# Editing an antibody against a HigB family toxin

The target is a HigB family toxin from a type II toxin-antitoxin system of Hymenobacter.

Target sequence: MVIIKLQPLRDFIAAYPDARASLSQWITTVEQADWGTPNELKSVYPNASLVANDRVVFNISGNRYRLVVLIIYRVRTVFIRFIGPHSAYDQLDVATV

The binder is an antibody Fv, made of heavy and light variable domains.

Starting sequences: VH: QVQLKQSDAELVKPGASVKISCKASGYYLTSYTMHWVKQKPEQGLDWIGYIFDLLDFEKYNEKFKDKVTLTADKSSSTASMHLNSLTSEDSAVYFCKRGPSIFDYWGQGTTLTVSS VL: DILMTQSHKFMSTSVGDRVSITCKASQDVKGFLAWYQQKPGRSPKVLIYSASKRYTGVPDRFTGSGSGTDFTLTISNVQSEDLTDYFCQQFNPDPYTFGVGTKLELK

Co-folded model of the target and the binder:
């Protein structure tokens, strides 16, 4: 999968250094993946939440952080939409971010 | 075009240290992982680890964590692997490879010979 | 660590034959498997990624198959240039372990 863009994740790690290892591992796994369907993603990340408008929510560093992406499976592309602590995520409209 | 050019073959004595370099061109070194791989004759390949300079993160195979230090220098577009306390078991060909692992960007290899 | 087993270190074949090289993982690698070709004195080259997907420019006589723990590289219509070494590698999880390789030789 191609991830667009990585800079927000770098900026987040600068503010939340304890996310560095788990975000680095998430990036490497996703870039090595070739998911054509949500089911293929769920086989690797069974705890990921599939949300409306092709949003997917990942847990980062256990339950501390939420990562929201938009996935266009047909072109193997993942767009970063939101990264933040769980409390900030709870106030988010995930389908429109 | 993406190219990875590694430093020349090294002949070193046991107990010494060596730095093997990998100069990247055709892309921004910091934006991709750089992996390192060891190959001994008649043996398979061993994955050593990677450096992800964008995130200031290194991951090591536990087998090599006390042997190897990975660095990257943006200004020279060069990733480097430092091997310490060399023994004959460290004699091998070492490759750099740009991530993600599904892309085919390898250095040409650097032969390290550790001999008394 | 995930052990990658290639059961045959050497395989004999003839030009024009069909040969299958196997790779078994000690655990499910979730399709994160690549096949490499390596010629003497050269770096490895990617043939197959994601277990079954052919890398750009790789001839369609190379086919990857399998899932879970059991993977196969099939070479149909073997050419003289194919008589070299083949490795599998898994990359989920790290450390990203390789098989010991299979050398394809002329019969």
């Amino acid at each position: 999968m191609v991830i667009i863009k990585l800079q927000p994740l770098r900026d987040f790690i600068a503010a939340y250094p304890d996310a560095r290892a788990s975000l680095s591992q998430w990036i490497t796994t996703v870039e090595q993946a070739d998911w054509g369907t949500p089911n293929e993603l769920k086989s690797v990340y069974p705890n990921a939440s599939l949300v409306a408008n092709d949003r997917v929510v990942f847990n980062i560093s256990g339950n501390r952080y939420r990562l929201v992406v938009l996935i266009i499976y047909r072109v193997r592309t993942v767009f970063i939409r939101f990264i933040g602590p769980h409390s900030a995520y709870d106030q988010l409209d995930v389908a429109t971010v | 075009q993406v190219q990875l050019k590694q430093s020349d073959a090294e002949l070193v004595k046991p107990g010494a240290s060596v730095k093997i370099s990998c100069k990247a061109s055709g892309y921004y070194l910091t934006s991709y992982t750089m992996h390192w791989v060891k190959q001994k004759p008649e043996q398979g390949l061993d994955w050593i680890g990677y450096i992800f300079d964008l995130l200031d993160f290194e991951k090591y195979n536990e087998k090599f964590k006390d042997k190897v230090t990975l660095t990257a220098d943006k200004s020279s577009s060069t990733a480097s692997m430092h091997l310490n306390s060399l023994t004959s078991e460290d004699s091998a060909v070492y490759f750099c490879k740009r991530g993600p692992s599904i892309f085919d960007y390898w250095g040409q290899g650097t032969t390290l010979t550790v001999s008394s | 660590d995930i052990l990658m087993t290639q059961s045959h270190k050497f395989m004999s074949t003839s030009v024009g034959d069909r040969v299958s090289i196997t790779c078994k993982a000690s655990q499910d690698v979730k399709g994160f498997l690549a096949w490499y070709q390596q010629k003497p004195g050269r770096s490895p080259k990617v043939l197959i990624y994601s277990a079954s997907k052919r890398y750009t420019g790789v001839p369609d006589r190379f086919t990857g198959s399998g899932s879970g723990t059991d993977f196969t590289l099939t070479i149909s219509n073997v050419q003289s240039e194919d008589l070299t070494d083949y490795f599998c590698q898994q990359f989920n999880p790290d450390p990203y372990t390789f098989g010991v390789g299979t050398k394809l030789e002329l019969k």

The site on the toxin is mostly helical. It includes hydrophobic Leu6, Ile13 and Ile27, basic Arg10 and Arg20, and polar or acidic Ser24, Thr28, Glu31 and Gln32, followed by a loop carrying Ala33 and Asp34.

Binder residues are always labelled heavy or light, and all others belong to the target. Numbering is sequential along each chain, not by an antibody scheme. Each variant is built on and compared with the incumbent, the best design so far. All structures and binding changes described here are a computational model's predictions, not observations.

## 1. Light position 32

The edit is light phenylalanine 32 to valine. In CDR-L1, the original ring lies against the target's Thr29, Gln32, Ala33 and Val44.

The variant ranks far worse than the starting design. It yields no reliable binding pose, so the new contacts are unknown. A short, branched valine probably cannot cover the surface that the ring spans.

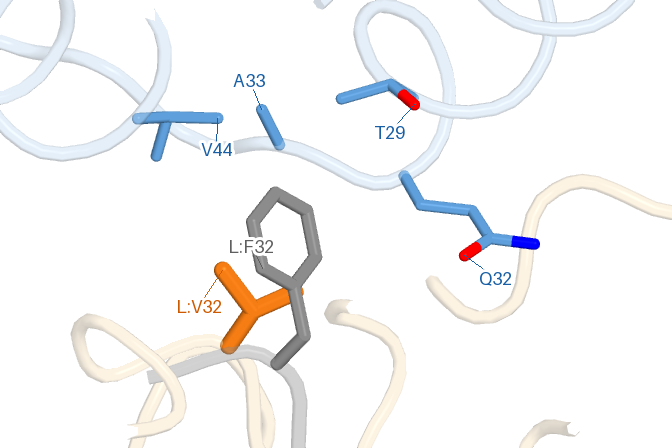
Light phenylalanine 32 to valine, with the old side chain gray, the new one orange, and target Thr29, Gln32, Ala33 and Val44 blue. The close-ups each come from a single predicted structure, whose polar contacts are dashed; the discussion ignores those that don't recur across predictions.

## 2. Light positions 32 and 96

Light phenylalanine 32 to proline removes the same ring. It comes with light tyrosine 96 to leucine, at a CDR-L3 position that only grazes Thr28 and Gln32.

The pair is predicted to be severely damaging, and again the antibody cannot be placed with confidence. Losing the light Phe32 ring is a plausible cause, though proline's backbone constraint or the leucine could contribute.

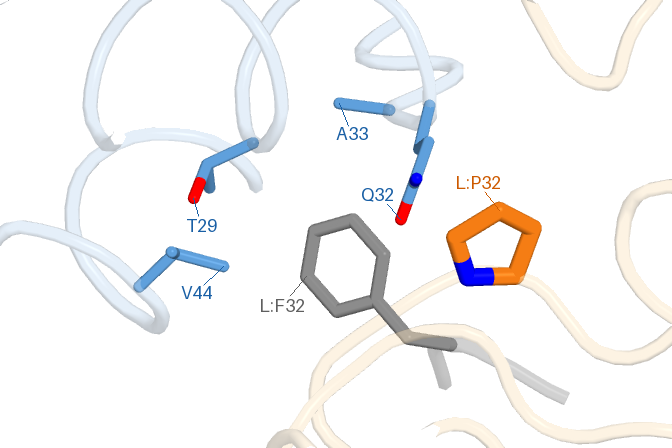
Light phenylalanine 32 to proline, beside target Thr29, Gln32, Ala33 and Val44.

## 3. Heavy position 57

Heavy phenylalanine 57 to asparagine replaces a CDR-H2 ring that rests on Arg20, Ala21 and Ser24.

This variant ranks worse. The asparagine still meets Arg20 and Ser24 and forms a hydrogen bond with the serine, but loses Ala21. The new bond apparently does not repay the loss of a broad nonpolar face.

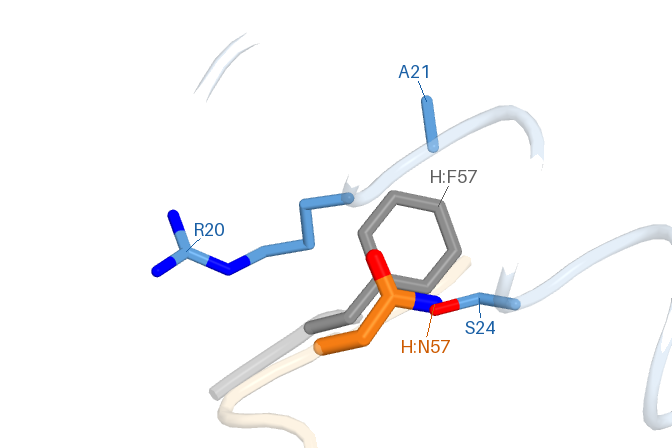
Heavy phenylalanine 57 to asparagine, with target Arg20, Ala21 and Ser24.

## 4. Heavy position 57 again

Heavy phenylalanine 57 to glutamine puts a longer amide where the ring covers Arg20, Ala21 and Ser24.

The edit is predicted to be very harmful. Glutamine keeps contact only with Ser24. Taken together, the two amides suggest that this stretch of helix prefers a flat, hydrophobic partner.

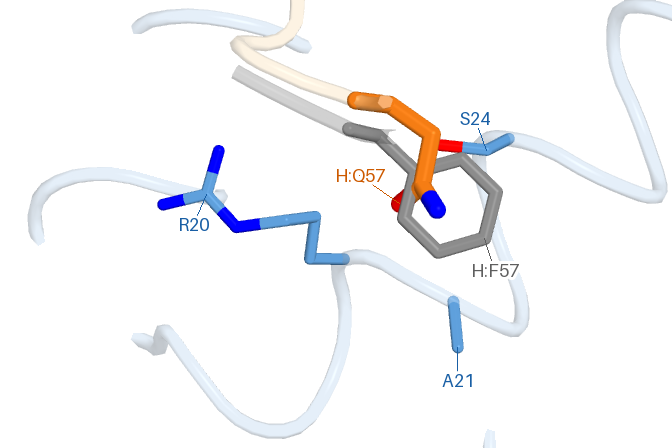
Heavy phenylalanine 57 to glutamine, with target Arg20, Ala21 and Ser24.

## 5. Heavy positions 54 and 102

This variant combines heavy leucine 54 to isoleucine with heavy isoleucine 102 to methionine. In CDR-H2, heavy Leu54 contacts Leu6 and Arg10 and bonds to Arg10 through its backbone. In CDR-H3, heavy Ile102 brushes Glu31 and Gln32.

The edits are predicted to be tolerated, ranking about level, and the incumbent stays. Heavy Ile54 keeps Leu6 and the backbone hydrogen bond but no longer packs against Arg10, while heavy Met102 settles on Gln32. With further contacts appearing nearby, gains and losses may cancel.

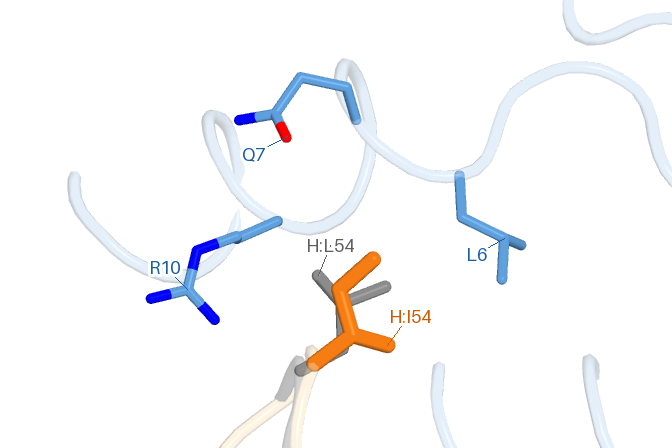
Heavy leucine 54 to isoleucine, near target Leu6, Gln7 and Arg10.

## 6. Heavy position 100 and light position 91

Heavy proline 100 to lysine accompanies light phenylalanine 91 to leucine. The CDR-H3 proline sits against Glu31, and the CDR-L3 ring against Gln32.

The combination ranks worse. The lysine only skims Met1, Val2 and Glu31, forming no salt bridge, while the leucine retains Gln32. Hydrogen bonds gained by heavy Tyr50 and heavy Ser101 do not compensate. An unpaired charge may be costly here, but either edit could be responsible.

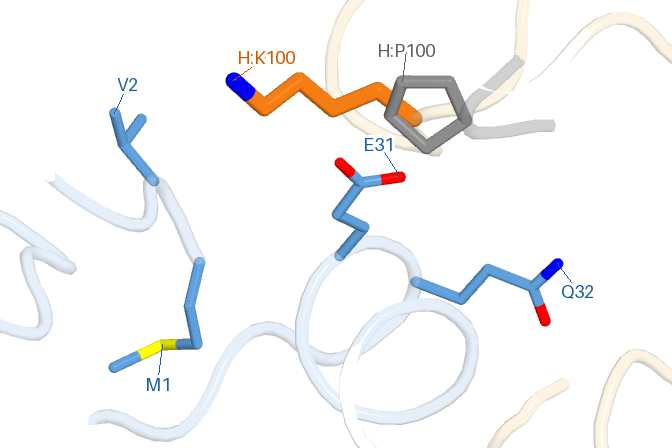
Heavy proline 100 to lysine, with target Met1, Val2, Glu31 and Gln32.

## 7. Light positions 50 and 91

Light serine 50 to lysine alters a CDR-L2 residue in faint contact with Gln32 and Asp34. Light phenylalanine 91 to leucine again removes the ring beside Gln32.

Together they are predicted to be harmful. The lysine reaches Asp34 without a salt bridge, the leucine's backbone bonds to Gln32, and heavy Tyr50 loses Thr28. The leucine, shared with variant 6, is a suspect, although it is never tested alone.

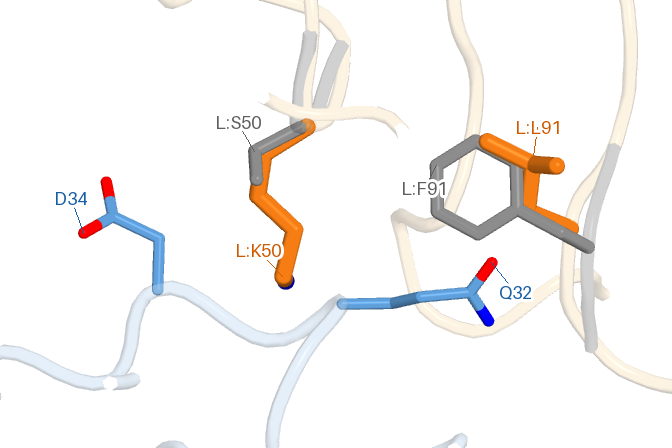
Light serine 50 to lysine and light phenylalanine 91 to leucine, with target Gln32 and Asp34.

## 8. Heavy positions 33 and 56

The edits are heavy threonine 33 to lysine in CDR-H1 and heavy aspartate 56 to tyrosine in CDR-H2. The old residues make only marginal contact, with Thr28 and Arg20 respectively.

The variant ranks far worse and gives no trustworthy pose. Both replacements are bulkier, so crowding is possible, but there are no contacts from which to judge.

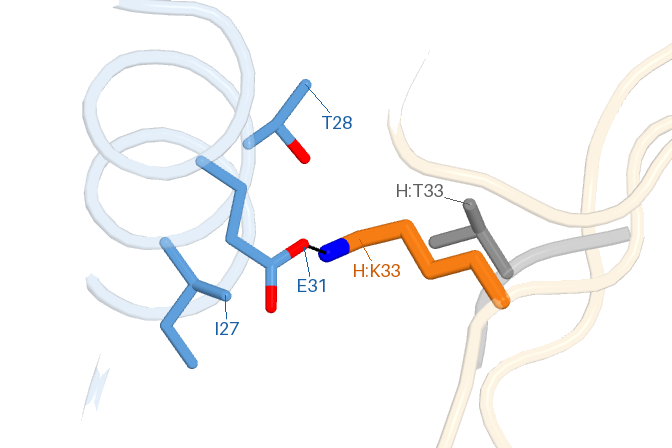
Heavy threonine 33 to lysine, near target Ile27, Thr28 and Glu31.

## 9. Heavy position 56 and light position 96

Heavy aspartate 56 to glutamate lengthens an acid that grazes Arg20. Light tyrosine 96 to tryptophan enlarges a ring that grazes Thr28 and Gln32.

This pair ranks better, and both edits enter the new incumbent. Neither residue makes much contact, the glutamate brushing Arg20 and the tryptophan Gln32. Elsewhere, heavy Ser101 gains packing and a backbone hydrogen bond with Gln32, and light Asn92 bonds to Thr29. The benefit may therefore come indirectly, from how neighbouring loops settle, and cannot be assigned to either edit.

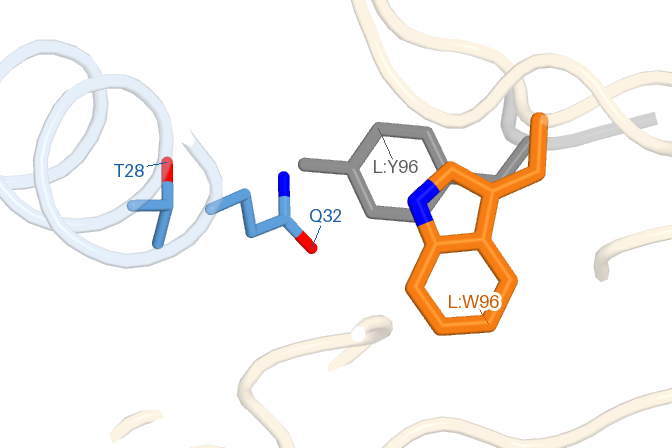
Light tyrosine 96 to tryptophan, with target Thr28 and Gln32.

## 10. Heavy positions 33 and 57

Heavy threonine 33 to leucine is paired with heavy phenylalanine 57 to tyrosine. The threonine scarcely reaches Thr28, while the ring covers Arg20, Ala21 and Ser24.

The result is predicted to be strongly damaging. Tyrosine preserves the ring's contacts. The leucine now presses on Thr28, which heavy Tyr50 loses, and light Lys30 stops packing against Ser43. The leucine may displace a useful neighbour, though a cost from the added hydroxyl cannot be excluded.

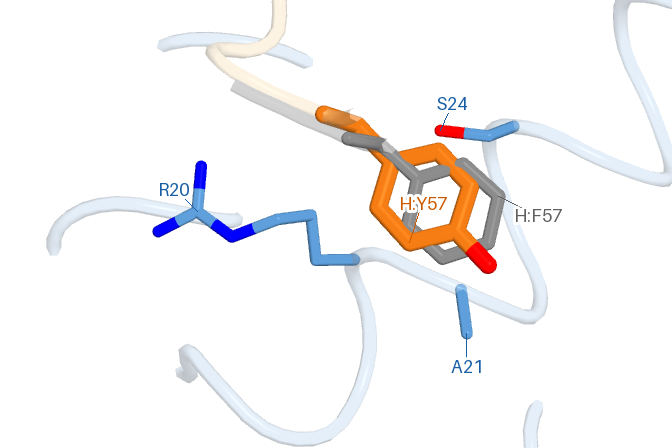
Heavy phenylalanine 57 to tyrosine, with target Arg20, Ala21 and Ser24.

## 11. Heavy positions 31 and 100

Heavy serine 31 to leucine changes a CDR-H1 residue with no lasting target contact. Heavy proline 100 to glycine removes a ring that, in this incumbent, lies against Glu31 and Gln32.

The edits are predicted to be advantageous, and both are carried forward. Heavy Leu31 finds a hydrophobic partner in Leu6. The glycine hardly touches the target, but heavy Thr33 now packs against Glu31 and hydrogen-bonds to it through both backbone and side chain. Some light-chain contacts are lost. Removing the proline may let Glu31 approach heavy Thr33, though the leucine could equally explain the gain.

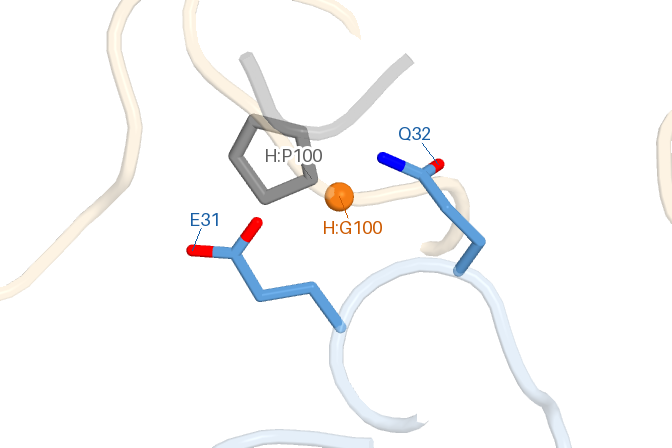
Heavy proline 100 to glycine, beside target Glu31 and Gln32.

## 12. Heavy position 55 and light position 32

Heavy leucine 55 to aspartate comes with light phenylalanine 32 to valine. The CDR-H2 leucine nestles among Leu9, Arg10, Ile13, Leu23 and Ser24, its backbone bonded to Arg20. The ring covers Gln32, Ala33 and Val44.

This variant ranks far worse. The pose shifts, leaving the aspartate just brushing Arg20 and the valine Val44, while heavy Leu31 and heavy Leu54 lose Leu6. A charge probably suits this hydrophobic patch poorly, but the valine alone was already very damaging in variant 1.

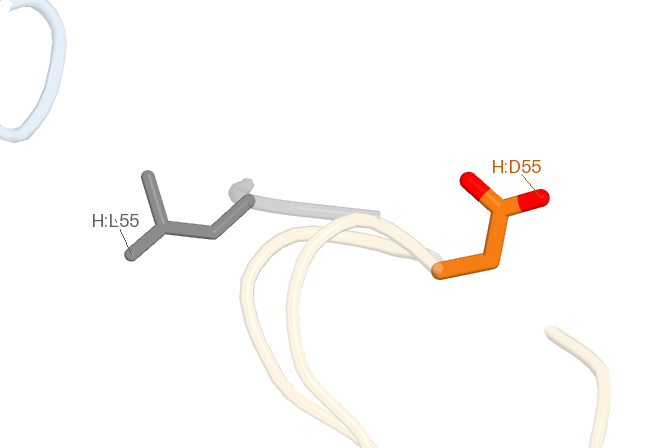
Heavy leucine 55 to aspartate, with the old binder laid onto the new pose and no target residue close enough to draw.

## 13. Light position 91

Light phenylalanine 91 to serine replaces the ring against Gln32 with a small hydroxyl side chain.

The edit is predicted to be helpful and joins the incumbent. Serine keeps the Gln32 contact and adds a hydrogen bond, while light Asn92 packs against and bonds to Thr29. Hydrogen bonds from the heavy Ser101 backbone to Gln32 and from light Tyr49 to Asp34 disappear. This single edit earns the credit, probably because a compact polar group complements the glutamine's amide.

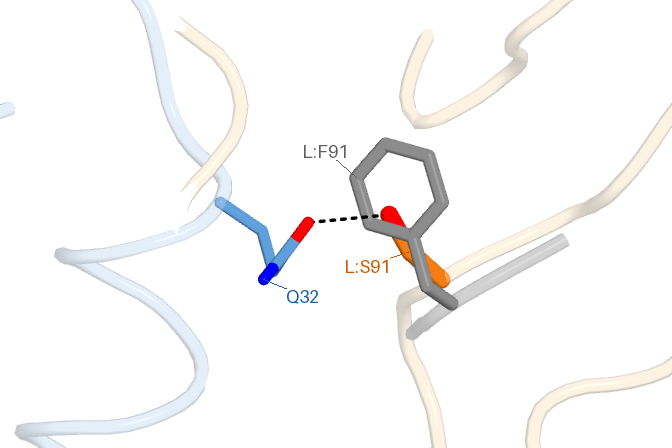
Light phenylalanine 91 to serine, beside target Gln32.

## 14. Heavy position 101

The edit is heavy serine 101 to lysine. This CDR-H3 serine shares a backbone-to-backbone hydrogen bond with Glu31, bonds to the backbone of Gln32 and packs against that residue.

The variant ranks worse. Lysine still touches and bonds to Gln32, and heavy Ile102 gains Arg76, but the bonds to the target's backbone are gone. Serine likely fits this close approach more easily than a long, charged side chain.

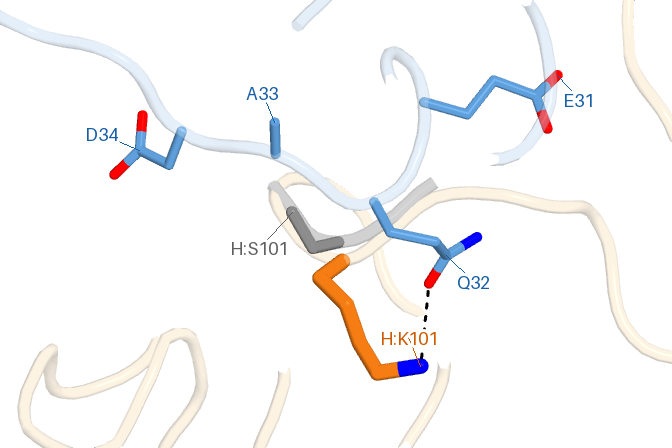
Heavy serine 101 to lysine, with target Glu31, Gln32, Ala33 and Asp34.

## 15. Heavy positions 31 and 33

Heavy leucine 31 to lysine and heavy threonine 33 to lysine replace the CDR-H1 residues that engage Leu6 and Glu31, respectively.

The pair is predicted to be highly damaging. Heavy Lys33 forms a salt bridge with Glu31 and bonds to Thr28, but heavy Lys31 finds no stable partner. Heavy Tyr50, Leu54 and Leu55 each lose some packing. The salt bridge seems too little to offset that wider disruption.

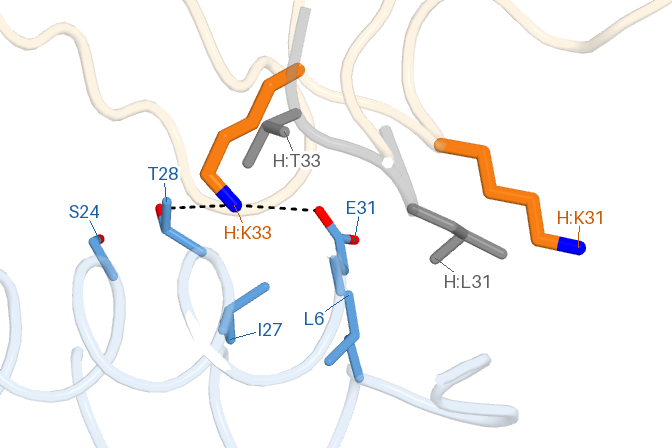
Heavy leucine 31 to lysine and heavy threonine 33 to lysine, with target Leu6, Ser24, Ile27, Thr28 and Glu31.

## 16. Heavy positions 50 and 101

Heavy tyrosine 50 to leucine removes a CDR-H2 ring resting on Thr28. Heavy serine 101 to arginine replaces the residue bonded to the backbones of Glu31 and Gln32.

The variant ranks far worse. Both new residues preserve those contacts, and heavy Glu56 even gains a salt bridge with Arg20, so the local contacts do not explain the result. Losses elsewhere may matter: heavy Leu31 leaves Leu6, heavy Phe57 leaves Arg20, and heavy Ile102 leaves Asp34.

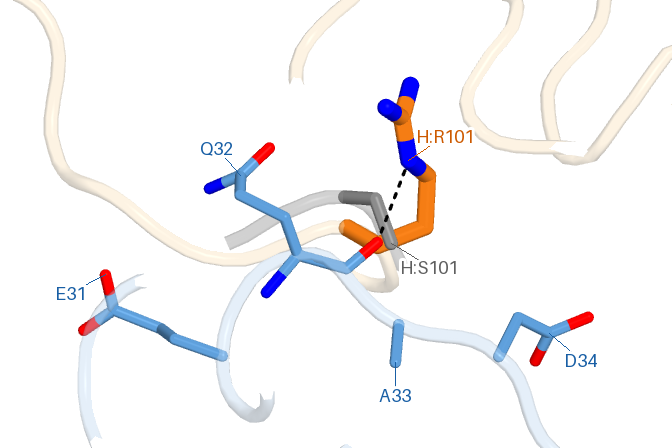
Heavy serine 101 to arginine, with target Glu31, Gln32, Ala33 and Asp34.

## 17. Heavy position 99 and light position 91

Heavy glycine 99 to serine adds a side chain where CDR-H3 skims Glu31 and Gln32. Light serine 91 to asparagine enlarges a hydrogen-bonding partner of Gln32.

These edits are predicted to be harmful. The new serine touches and bonds to Glu31, and the asparagine retains both packing and bonding with Gln32. The contacts offer no clear explanation, though crowding or lost glycine flexibility is possible.

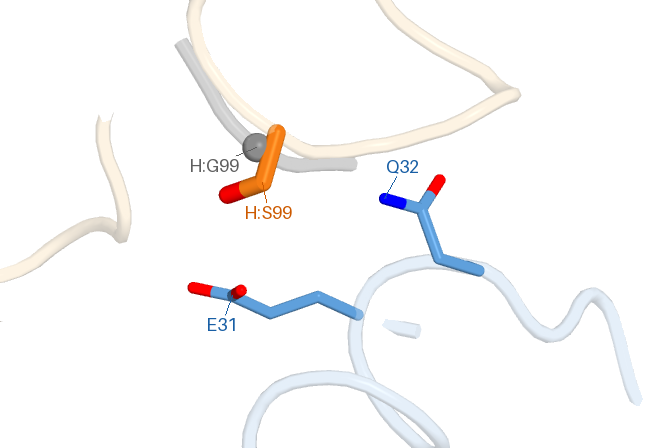
Heavy glycine 99 to serine, beside target Glu31 and Gln32.

## 18. Light position 52

Light serine 52 to threonine adds a methyl group at a CDR-L2 position with no persistent target contact.

The edit is predicted to be harmless, ranking about the same, and is not kept. Threonine also stays clear of the target, which probably explains the indifference.

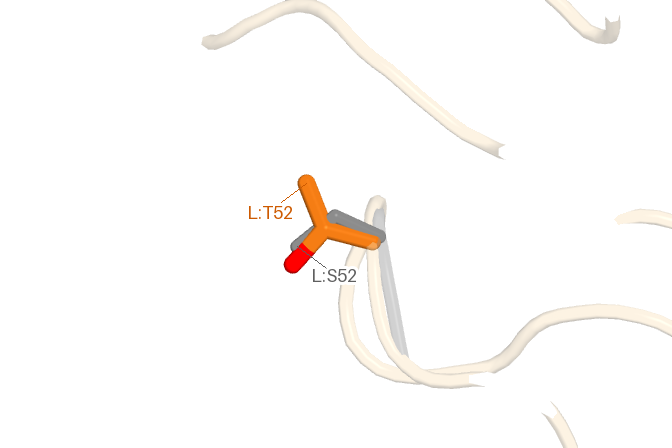
Light serine 52 to threonine, with no target residue near enough to draw.

## The resulting design

The best design is variant 13, which ranks far better than the start and has a confidently predicted interface. Its heavy chain carries serine 31 to leucine, aspartate 56 to glutamate and proline 100 to glycine. Its light chain carries phenylalanine 91 to serine and tyrosine 96 to tryptophan.

Final sequences: VH: QVQLKQSDAELVKPGASVKISCKASGYYLTLYTMHWVKQKPEQGLDWIGYIFDLLEFEKYNEKFKDKVTLTADKSSSTASMHLNSLTSEDSAVYFCKRGGSIFDYWGQGTTLTVSS VL: DILMTQSHKFMSTSVGDRVSITCKASQDVKGFLAWYQQKPGRSPKVLIYSASKRYTGVPDRFTGSGSGTDFTLTISNVQSEDLTDYFCQQSNPDPWTFGVGTKLELK

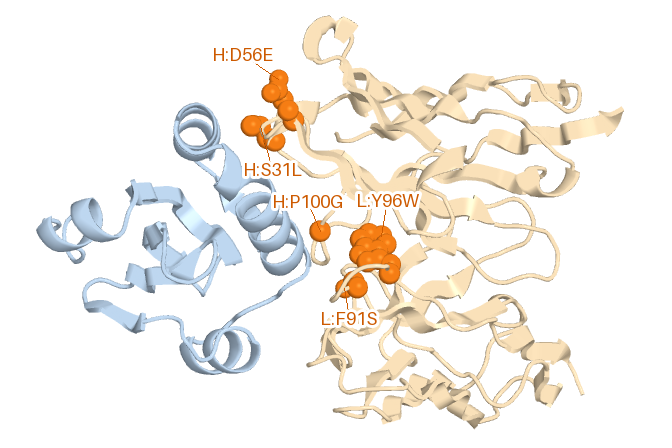
The whole final complex, with the target pale blue, the binder pale orange and side chains that differ from the start as orange spheres.

## What this target wants from a binder

The predictions favor hydrophobic coverage of the helices: heavy Leu31 and Leu54 on the target's Leu6, heavy Leu55 among Leu9, Ile13 and Leu23, heavy Phe52 on Ile27, and heavy Tyr50 on Thr28. Single edits give the clearest support for rings at heavy 57, over Arg20, Ala21 and Ser24, and at light 32, over Gln32, Ala33 and Val44.

Around Glu31 and Gln32, they favor small hydrogen-bonding residues, namely heavy Thr33, heavy Ser101 and light Ser91, with glycines nearby at heavy 99 and 100. In the final model, light Asn92 also bonds to Thr29, and salt bridges join heavy Glu56 to Arg10 and light Lys53 to Asp34, though none of these is tested in isolation.

The predictions argue against trading the rings at heavy 57 and light 32 for amides or short side chains, and against long basic residues near Glu31 and Gln32. Charges at heavy 31 and 55 also look unfavorable, on the evidence of paired edits. A new hydrogen bond or salt bridge is not expected to rescue a design that gives up important packing to make it.